Nanobody design against a Bacteroidota reactive intermediate/imine deaminase

The target is a reactive intermediate/imine deaminase from Bacteroidota, and the sequence used may be one domain of it. The site consists mostly of loops, including a largely hydrophobic stretch near the N-terminus. All structures and outcomes described here are computed, and none has been checked by experiment.

Target sequence: MQAQEKTEVTLPLSSSLKVGDLLFISGQIGIHPKTSQLSNSSFEEESKQVMENLKNELKKHNLTMEDLVSTTIYLKDMKQYDELNKVYSNYFMNTFPTRTCIAIQELPAKASVEISAIAHFKNNK

Starting nanobody: EVQLVESGGGLVQPGGSLRLSCAASGFDIGGGYAIGWVRRAPGKGEELVAYIIVLLELTWYADSVKGRFTISADISKNTAYLQMNSLRVEDTAVYYCARFRGPYGGDNGVDYWGQGTLVTVSS

Here is the predicted structure of the unmutated complex.
Amino acid sequence: MQAQEKTEVTLPLSSSLKVGDLLFISGQIGIHPKTSQLSNSSFEEESKQVMENLKNELKKHNLTMEDLVSTTIYLKDMKQYDELNKVYSNYFMNTFPTRTCIAIQELPAKASVEISAIAHFKNNK
Amino acid sequence: EVQLVESGGGLVQPGGSLRLSCAASGFDIGGGYAIGWVRRAPGKGEELVAYIIVLLELTWYADSVKGRFTISADISKNTAYLQMNSLRVEDTAVYYCARFRGPYGGDNGVDYWGQGTLVTVSS
């Protein structure tokens, strides 16, 4: 018995946070935004979804992948490094951000890959 | 069609317990959506109390309820629960089940609300 339109209640976390001229982007995993399921039919598809999610977060701030200055890549298995690089490199045209890639024991939702990043806002003029 | 139906509210004395249920339909609570409880006390704004993301095995609690409230889910019944123990007068509120657009997507706001269930903690 109540009408509900909108609320200001949000989750107590930030998907990204601007500090000065930098945007800090929370780790992205391959959850598809429409289905809310991990896109894990293959490592390639999961990696693509991670990169798309990162790209979409940048777009919210009128940024592109070319604005990334640093990425940190967490892999479940370092044997997937070459396949990751194939997907990852397709998202950059000119220069690559700095990068750390490490293998880890476990990721949320049993993901195989997670990527966090830092972007830089260009001169606003 | 997404629906969230709360139950389990009522009148309870301070120190007592209640368990709220949120039966979901139209989506799988085992996915990556955050499902949570928001309460609105008389004369006050909305407060996020707790949420769960089953796919991520992640729960969160507001400091005001931490240690007293426990959120859980039963995937087979597509239902989330809020076990409220050691209730206090300040816990008196209408409790709403909510599905959030986040943390993967959107602005982390609520995209679906339940009808609300009244919890009154009073001597």

Numbering is sequential along each chain rather than by an antibody scheme. At the start, the nanobody's framework and CDR loops gather around target Val9, Leu11 and Pro12, while CDR1 hydrogen-bonds to target Ser36. Every edit is made in the nanobody, and each variant is built on and compared with the running best, initially the starting design.

1. Tyr33 to Asp and Gly102 to Tyr. Tyr33 in CDR1 rests against target Ser36, and Gly102 in CDR3 grazes target Leu11. The modelled interaction gets weaker. The variant cannot be placed reliably on the target, so its contacts are unknown, and the loss cannot be assigned to either edit.

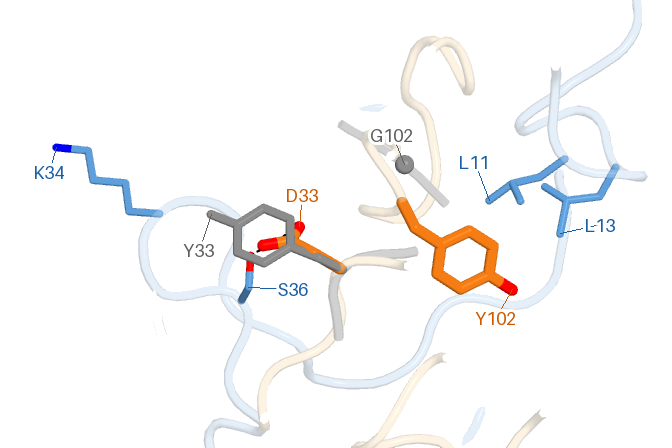
Tyr33 to Asp and Gly102 to Tyr, with old side chains in gray, new ones in orange, and target Leu11, Leu13, Lys34 and Ser36 in blue. Here and below, any dashes link polar atoms that lie close in one sampled model; the description keeps to bonds found in a majority of the models.

2. Gly102 to Tyr, alone, puts a large ring where glycine lightly touches target Leu11. This variant is predicted to bind more weakly, and its position on the target is uncertain. The tyrosine is enough to set back the starting sequence, though there are no dependable contacts to show why.

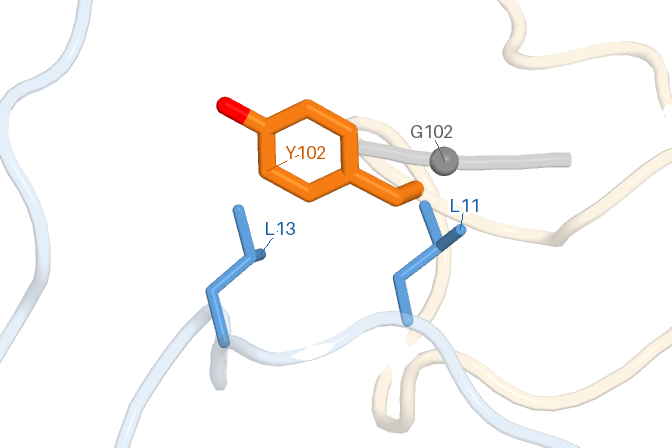
Gly102 to Tyr, with target Leu11 and Leu13.

3. Gly31 to Asn and Gly102 to Phe. Gly31 in CDR1 brushes target Ser36 and Gln37, as Gly102 does target Leu11. Predicted binding is weaker, and no clear docking arrangement emerges. A ring at 102 may again be unhelpful in this background, but Asn31 could also contribute.

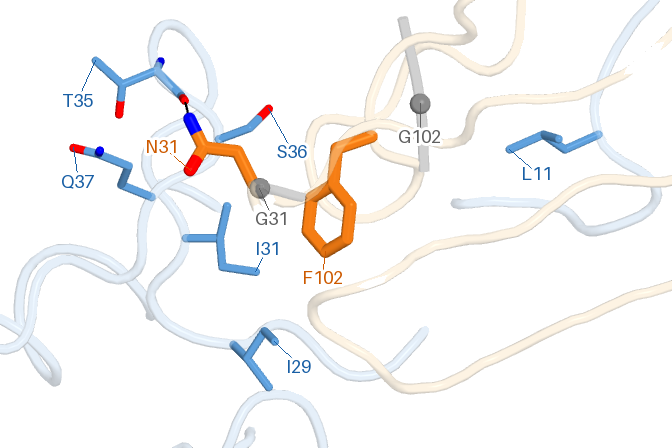
Gly31 to Asn and Gly102 to Phe, with target Leu11, Ile31, Ser36 and Gln37.

4. Pro103 to Tyr. This CDR3 proline lies against target Leu11 and Leu13. With tyrosine, the modelled interaction gets weaker and the nanobody has no well-defined placement. Proline offers a compact nonpolar surface and restricts the backbone, and either property may help the loop fit against the two leucines.

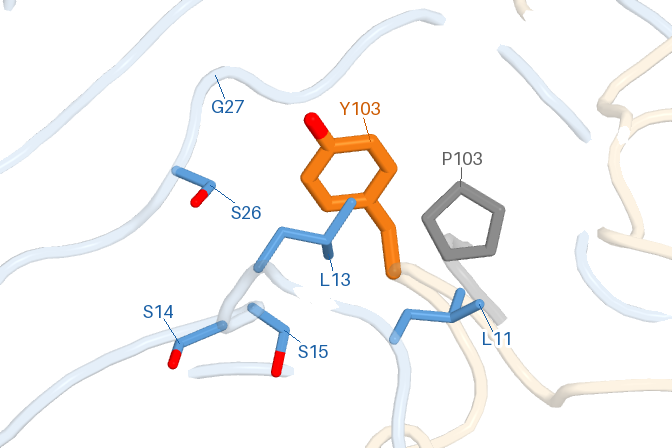
Pro103 to Tyr, with target Leu11, Leu13, Ser14, Ser15 and Ser26.

5. Leu55 to Val and Tyr104 to Lys. Leu55 in CDR2 contacts target Ile31 and Ala109, while Tyr104 in CDR3 leans on target Ile29 and Ile31. The pair is predicted to bind more weakly, with no trustworthy geometry. Shortening one side chain and adding charge to the other plausibly suits this hydrophobic patch poorly, though their effects are not separated here.

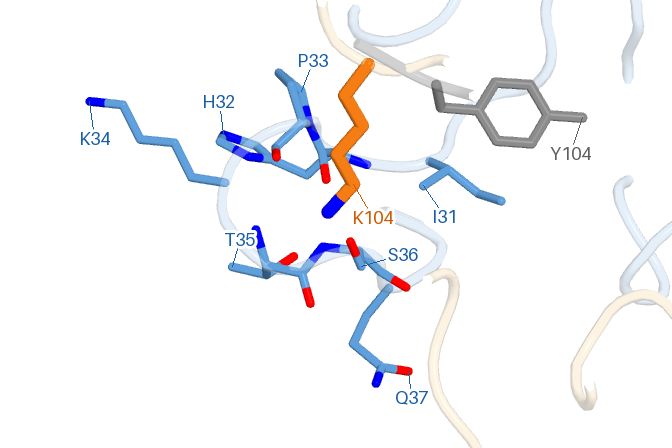
Tyr104 to Lys, with the variant overlaid on the earlier design's pose and target residues Ile31 through Gln37 drawn.

6. Tyr33 to Asp and Leu58 to Glu. Tyr33 sits against target Ser36, whereas Leu58 in CDR2 has no lasting contact with the target. The modelled interaction gets stronger, and both edits enter the running best. Asp33 now hydrogen-bonds to target Ser36, a natural pairing for a carboxylate and a serine, while Glu58 still makes no steady contact. The new bond is a plausible contributor, but neither edit is tested alone.

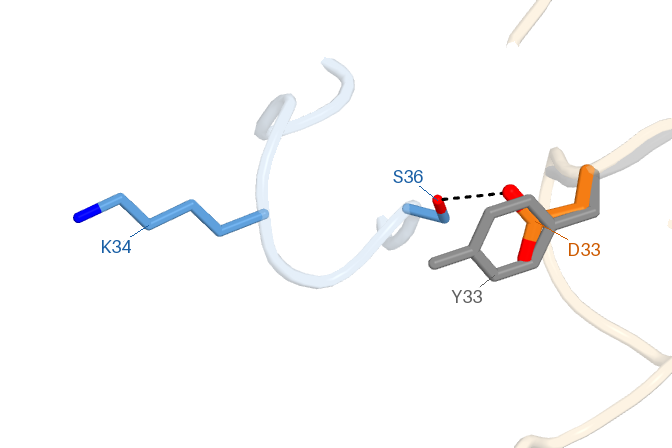
Tyr33 to Asp, with target Lys34 and Ser36.

7. Asp28 to Ser. Asp28 in CDR1 only skims target Gln37. Predicted binding is essentially unchanged, and the running best keeps its aspartate. Ser28 has no persistent target contact, which suggests that neither the charge nor the light touch matters much here.

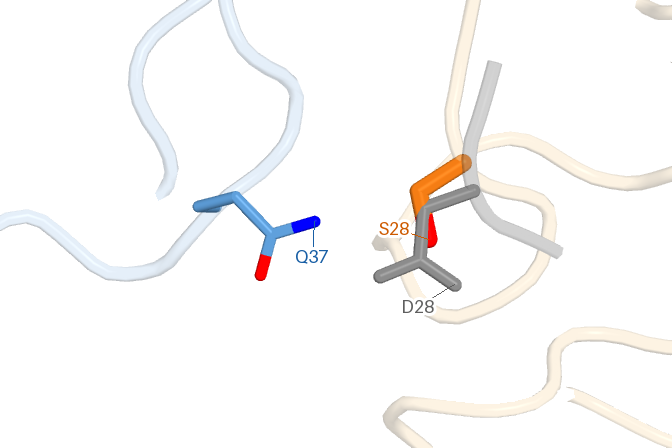
Asp28 to Ser, with target Gln37.

8. Phe100 to Pro. In the running best, this CDR3 ring lies against target Val9 and Leu11. The variant is predicted to bind far more weakly and cannot be positioned with confidence. Proline removes a broad hydrophobic surface and a backbone NH, so it may both spoil the packing and distort the base of the loop.

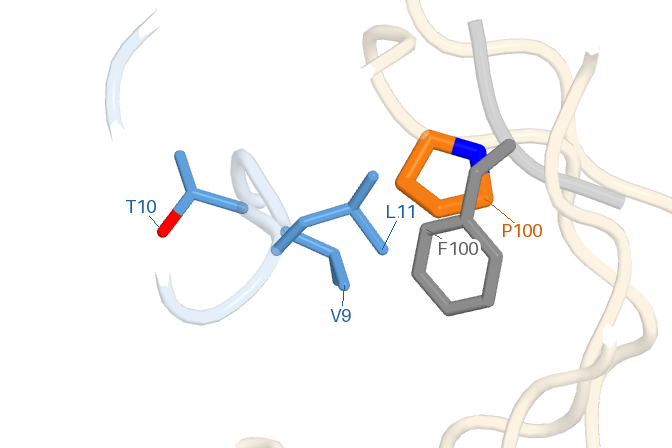
Phe100 to Pro, with target Val9, Thr10 and Leu11.

9. Gly31 to Asp and Asp33 to Thr. Gly31 is in faint contact with target Ser36 and Gln37, and Asp33 hydrogen-bonds to that serine. Together the edits weaken the modelled interaction. Asp31 settles against target Ser36, but Thr33 hardly reaches it and the hydrogen bond is gone. Losing that bond is a likely cost, which a carboxylate two positions away apparently does not repay.

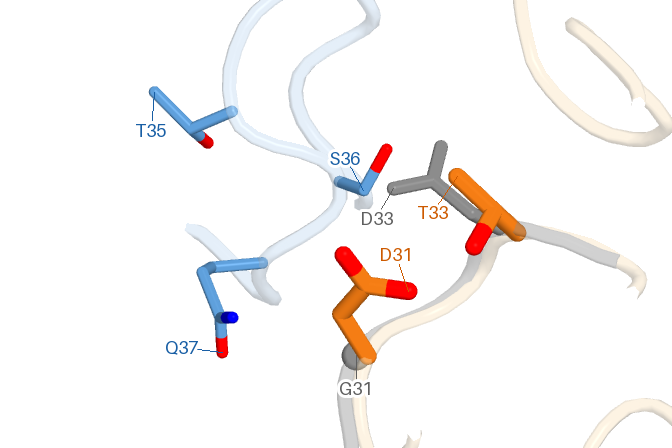
Gly31 to Asp and Asp33 to Thr, with target Thr35, Ser36 and Gln37.

10. Tyr112 to Asn. Tyr112, at the end of CDR3, has no regular partner on the target. The modelled interaction stays about as strong, and the edit is not kept. Asn112 finds no partner either. Elsewhere, nanobody Leu56 gains contact with target Ala109, without evident net benefit.

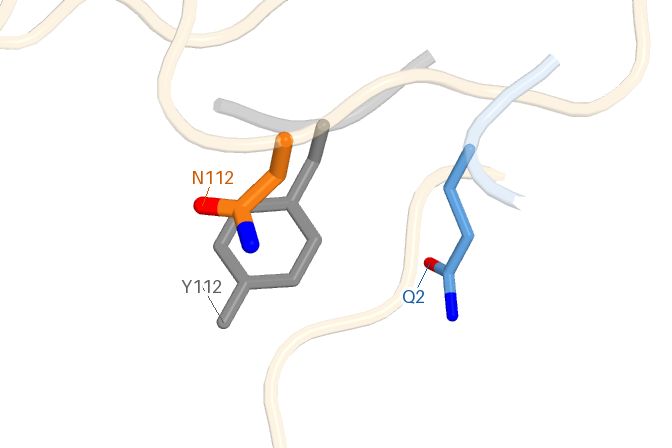
Tyr112 to Asn, with target Gln2.

11. Gly32 to Leu and Tyr51 to Lys. Gly32 in CDR1 shares a backbone-to-backbone hydrogen bond with target Ser36, and Tyr51 in CDR2 covers target Leu11 and Pro12. Predicted binding becomes much weaker, with no reliable bound arrangement. Leucine could disturb the close backbone approach, and lysine would bring charge to a nonpolar surface. Either or both may be responsible.

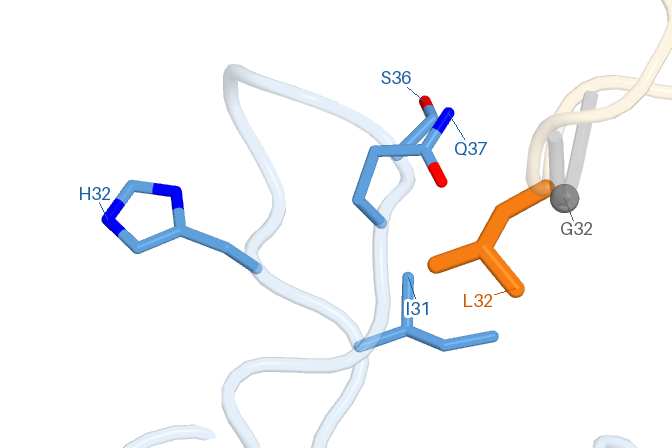
Gly32 to Leu, with the variant overlaid on the earlier design's pose and target Ile31, His32, Ser36 and Gln37 drawn.

12. Ala34 to Ile and Tyr51 to Trp. Ala34 in CDR1 and Tyr51 both meet target Leu11, and the tyrosine also reaches target Pro12. The modelled interaction gets far weaker, and the nanobody's placement is unresolved. Both edits add bulk beside the same leucine, so crowding is a reasonable guess even though the new side chains are hydrophobic.

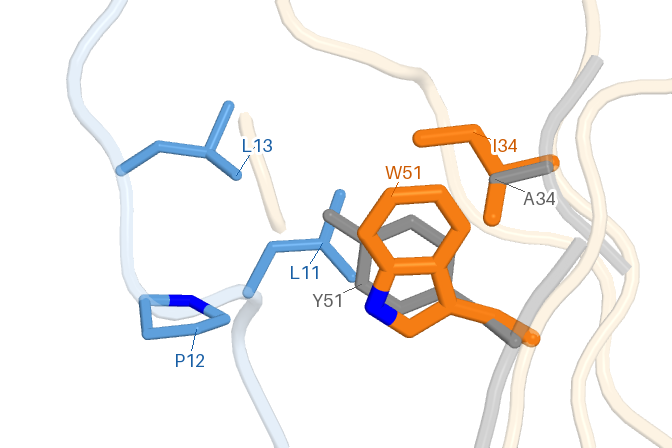
Ala34 to Ile and Tyr51 to Trp, with target Leu11, Pro12 and Leu13.

13. Tyr51 to Val and Tyr104 to Arg. The first ring contacts target Leu11 and Pro12, and the second target Ile29 and Ile31. This variant is predicted to bind much more weakly. Val51 keeps target Leu11 but loses Pro12, which nanobody Leu48 now contacts, and Arg104 merely grazes target Gln28, Ile29 and Ile31. Reduced hydrophobic packing at both edited positions probably underlies the loss.

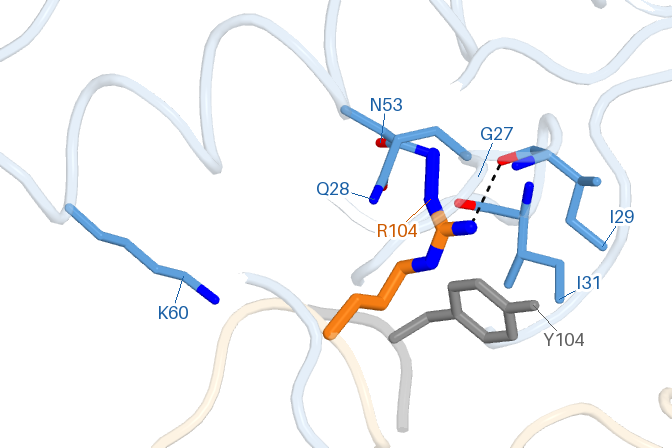
Tyr104 to Arg, with target Gln28, Ile29, Ile31, Asn53 and Lys60.

14. Leu55 to Val, now alone. The leucine spans target Ile31 and Ala109. The modelled interaction gets weaker, so Leu55 stays. Valine retains target Ala109 but no longer reaches Ile31. As both side chains are nonpolar, the difference probably comes from length and shape.

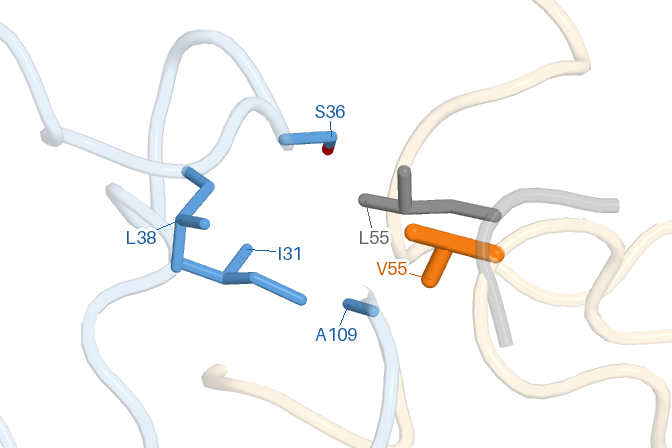
Leu55 to Val, with target Ile31, Ser36, Leu38 and Ala109.

15. Gly102 to Tyr, this time on the running best carrying Asp33 and Glu58. The glycine still only brushes target Leu11. The variant is predicted to bind more tightly and becomes the running best. Tyr102 lies against target Ile31, while nanobody Tyr104 leaves target Ile29 and Ile31 for Leu13 and makes a backbone hydrogen bond to target Gln28. Nanobody Leu48 gains contact with target Leu11 as Ala34 loses it. The new ring seems to let CDR3 cover the site differently, but this depends on background: the same edit weakens predicted binding in variant 2, and variant 1 differs from this sequence only in having Leu58. The contacts do not explain that position's influence.

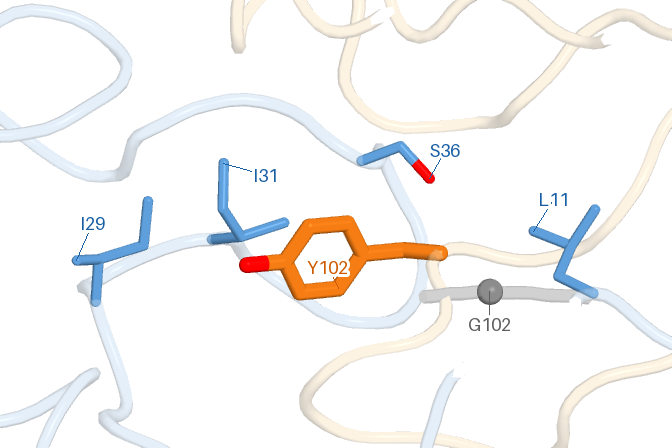
Gly102 to Tyr, with target Leu11, Ile29, Ile31 and Ser36.

16. Tyr51 to Trp and Asn108 to Met. Tyr51 rests on target Leu11 and Pro12. Asn108 in CDR3 contacts target Thr10 and Leu11 and hydrogen-bonds to the target backbone at Leu11 and Leu13. The modelled interaction gets far weaker. The nanobody shifts, with Trp51 on target Val9 and Leu11, and Met108 against target Val9, bonded to it backbone to backbone. Nanobody Val38, Leu48 and Trp60 lose target Val9, Leu11 and Pro12, respectively. Methionine cannot replace an amide's hydrogen bonds, and the larger ring may add to the displacement.

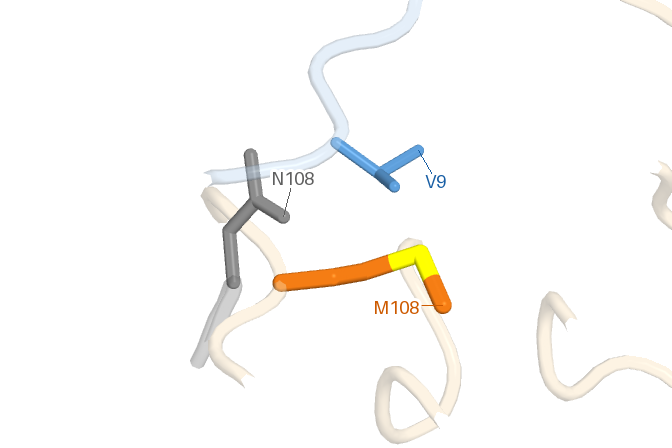
Asn108 to Met, with the old nanobody overlaid on the new pose and target Val9 drawn.

17. Gly105 to Ser and Val110 to Trp, both in CDR3. Gly105 lightly touches target Ser15, Gln28, Glu57 and Lys60, and Val110 just reaches target Val9. Tighter binding is predicted, and both edits are carried forward. Trp110 presses on target Leu11 and hydrogen-bonds to the backbone of target Val9, while Ser105 makes only glancing contacts. The backbone of nanobody Gly106 gains hydrogen bonds to target Glu57 and Lys60. In exchange, Phe100 leaves target Val9 and Thr10, and Asn108 loses its bond to target Leu11. Tryptophan's nonpolar ring and NH donor appear well suited to this stretch, although Ser105 may also help by shaping the loop.

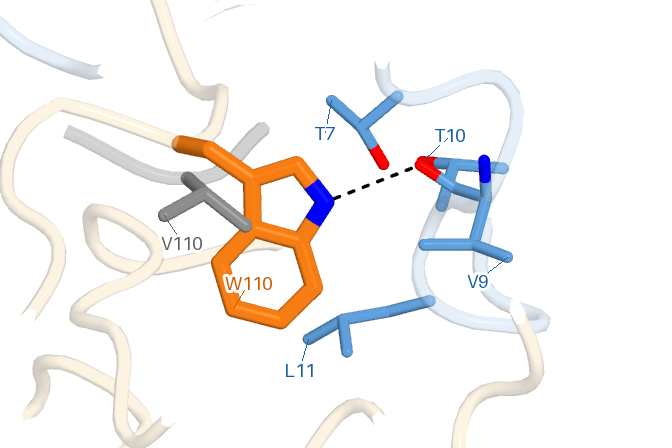
Val110 to Trp, with target Thr7, Val9, Thr10 and Leu11.

18. Asp28 to Asn removes the charge from a side chain in marginal contact with target Gln37. The modelled interaction is little changed, and the running best stays as it is. Asn28 touches the same glutamine just as lightly, supporting the idea from variant 7 that this position is peripheral.

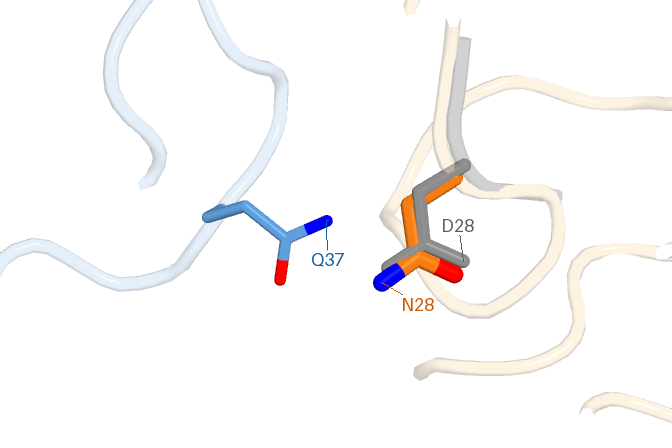
Asp28 to Asn, with target Gln37.

The overall best is variant 17, which is predicted to bind far more tightly than the start and has a confidently modelled interface. It carries Tyr33 to Asp, Leu58 to Glu, Gly102 to Tyr, Gly105 to Ser and Val110 to Trp.

Final nanobody: EVQLVESGGGLVQPGGSLRLSCAASGFDIGGGDAIGWVRRAPGKGEELVAYIIVLLEETWYADSVKGRFTISADISKNTAYLQMNSLRVEDTAVYYCARFRYPYSGDNGWDYWGQGTLVTVSS

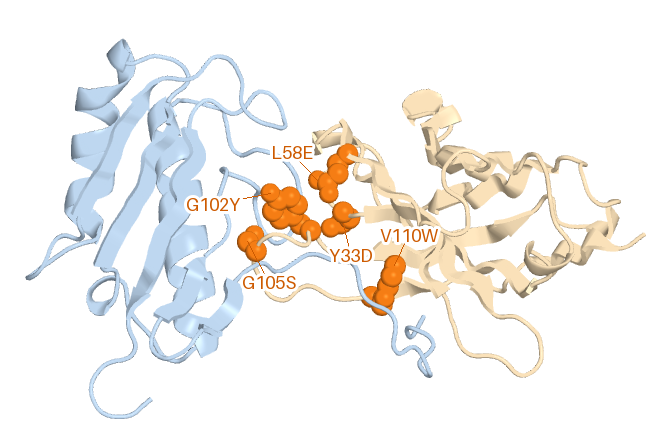
The whole final complex, with the target in pale blue, the nanobody in pale orange and the side chains that differ from the start as orange spheres.

For this target, the predictions favor a closely fitted nonpolar surface around target Leu11, Pro12 and Leu13. Nanobody Leu48, Tyr51, Trp60, Phe100, Pro103, Tyr104 and Trp110 supply it, while Glu46, Tyr112 and Trp113 meet the target nearer its N-terminus. At target Ile31 and Ala109, they favor leucine over valine at nanobody position 55 and, with Asp33 and Glu58 present, tyrosine at 102. Hydrogen bonds complete the modelled interface, running from Gly32 and Asp33 to target Ser36, from Trp110 to target Val9, and from the CDR3 backbone to target Gln28, Glu57 and Lys60.

The predictions disfavor proline in place of Phe100 and tyrosine in place of Pro103. They also disfavor every variant that replaces Tyr51, puts a positive charge at 104, enlarges Gly32 or Ala34, or removes Asp33 or Asn108, although that evidence comes entirely from paired edits. Added bulk is favored only where the original side chain scarcely reaches the target, and even there it can depend on the rest of the nanobody.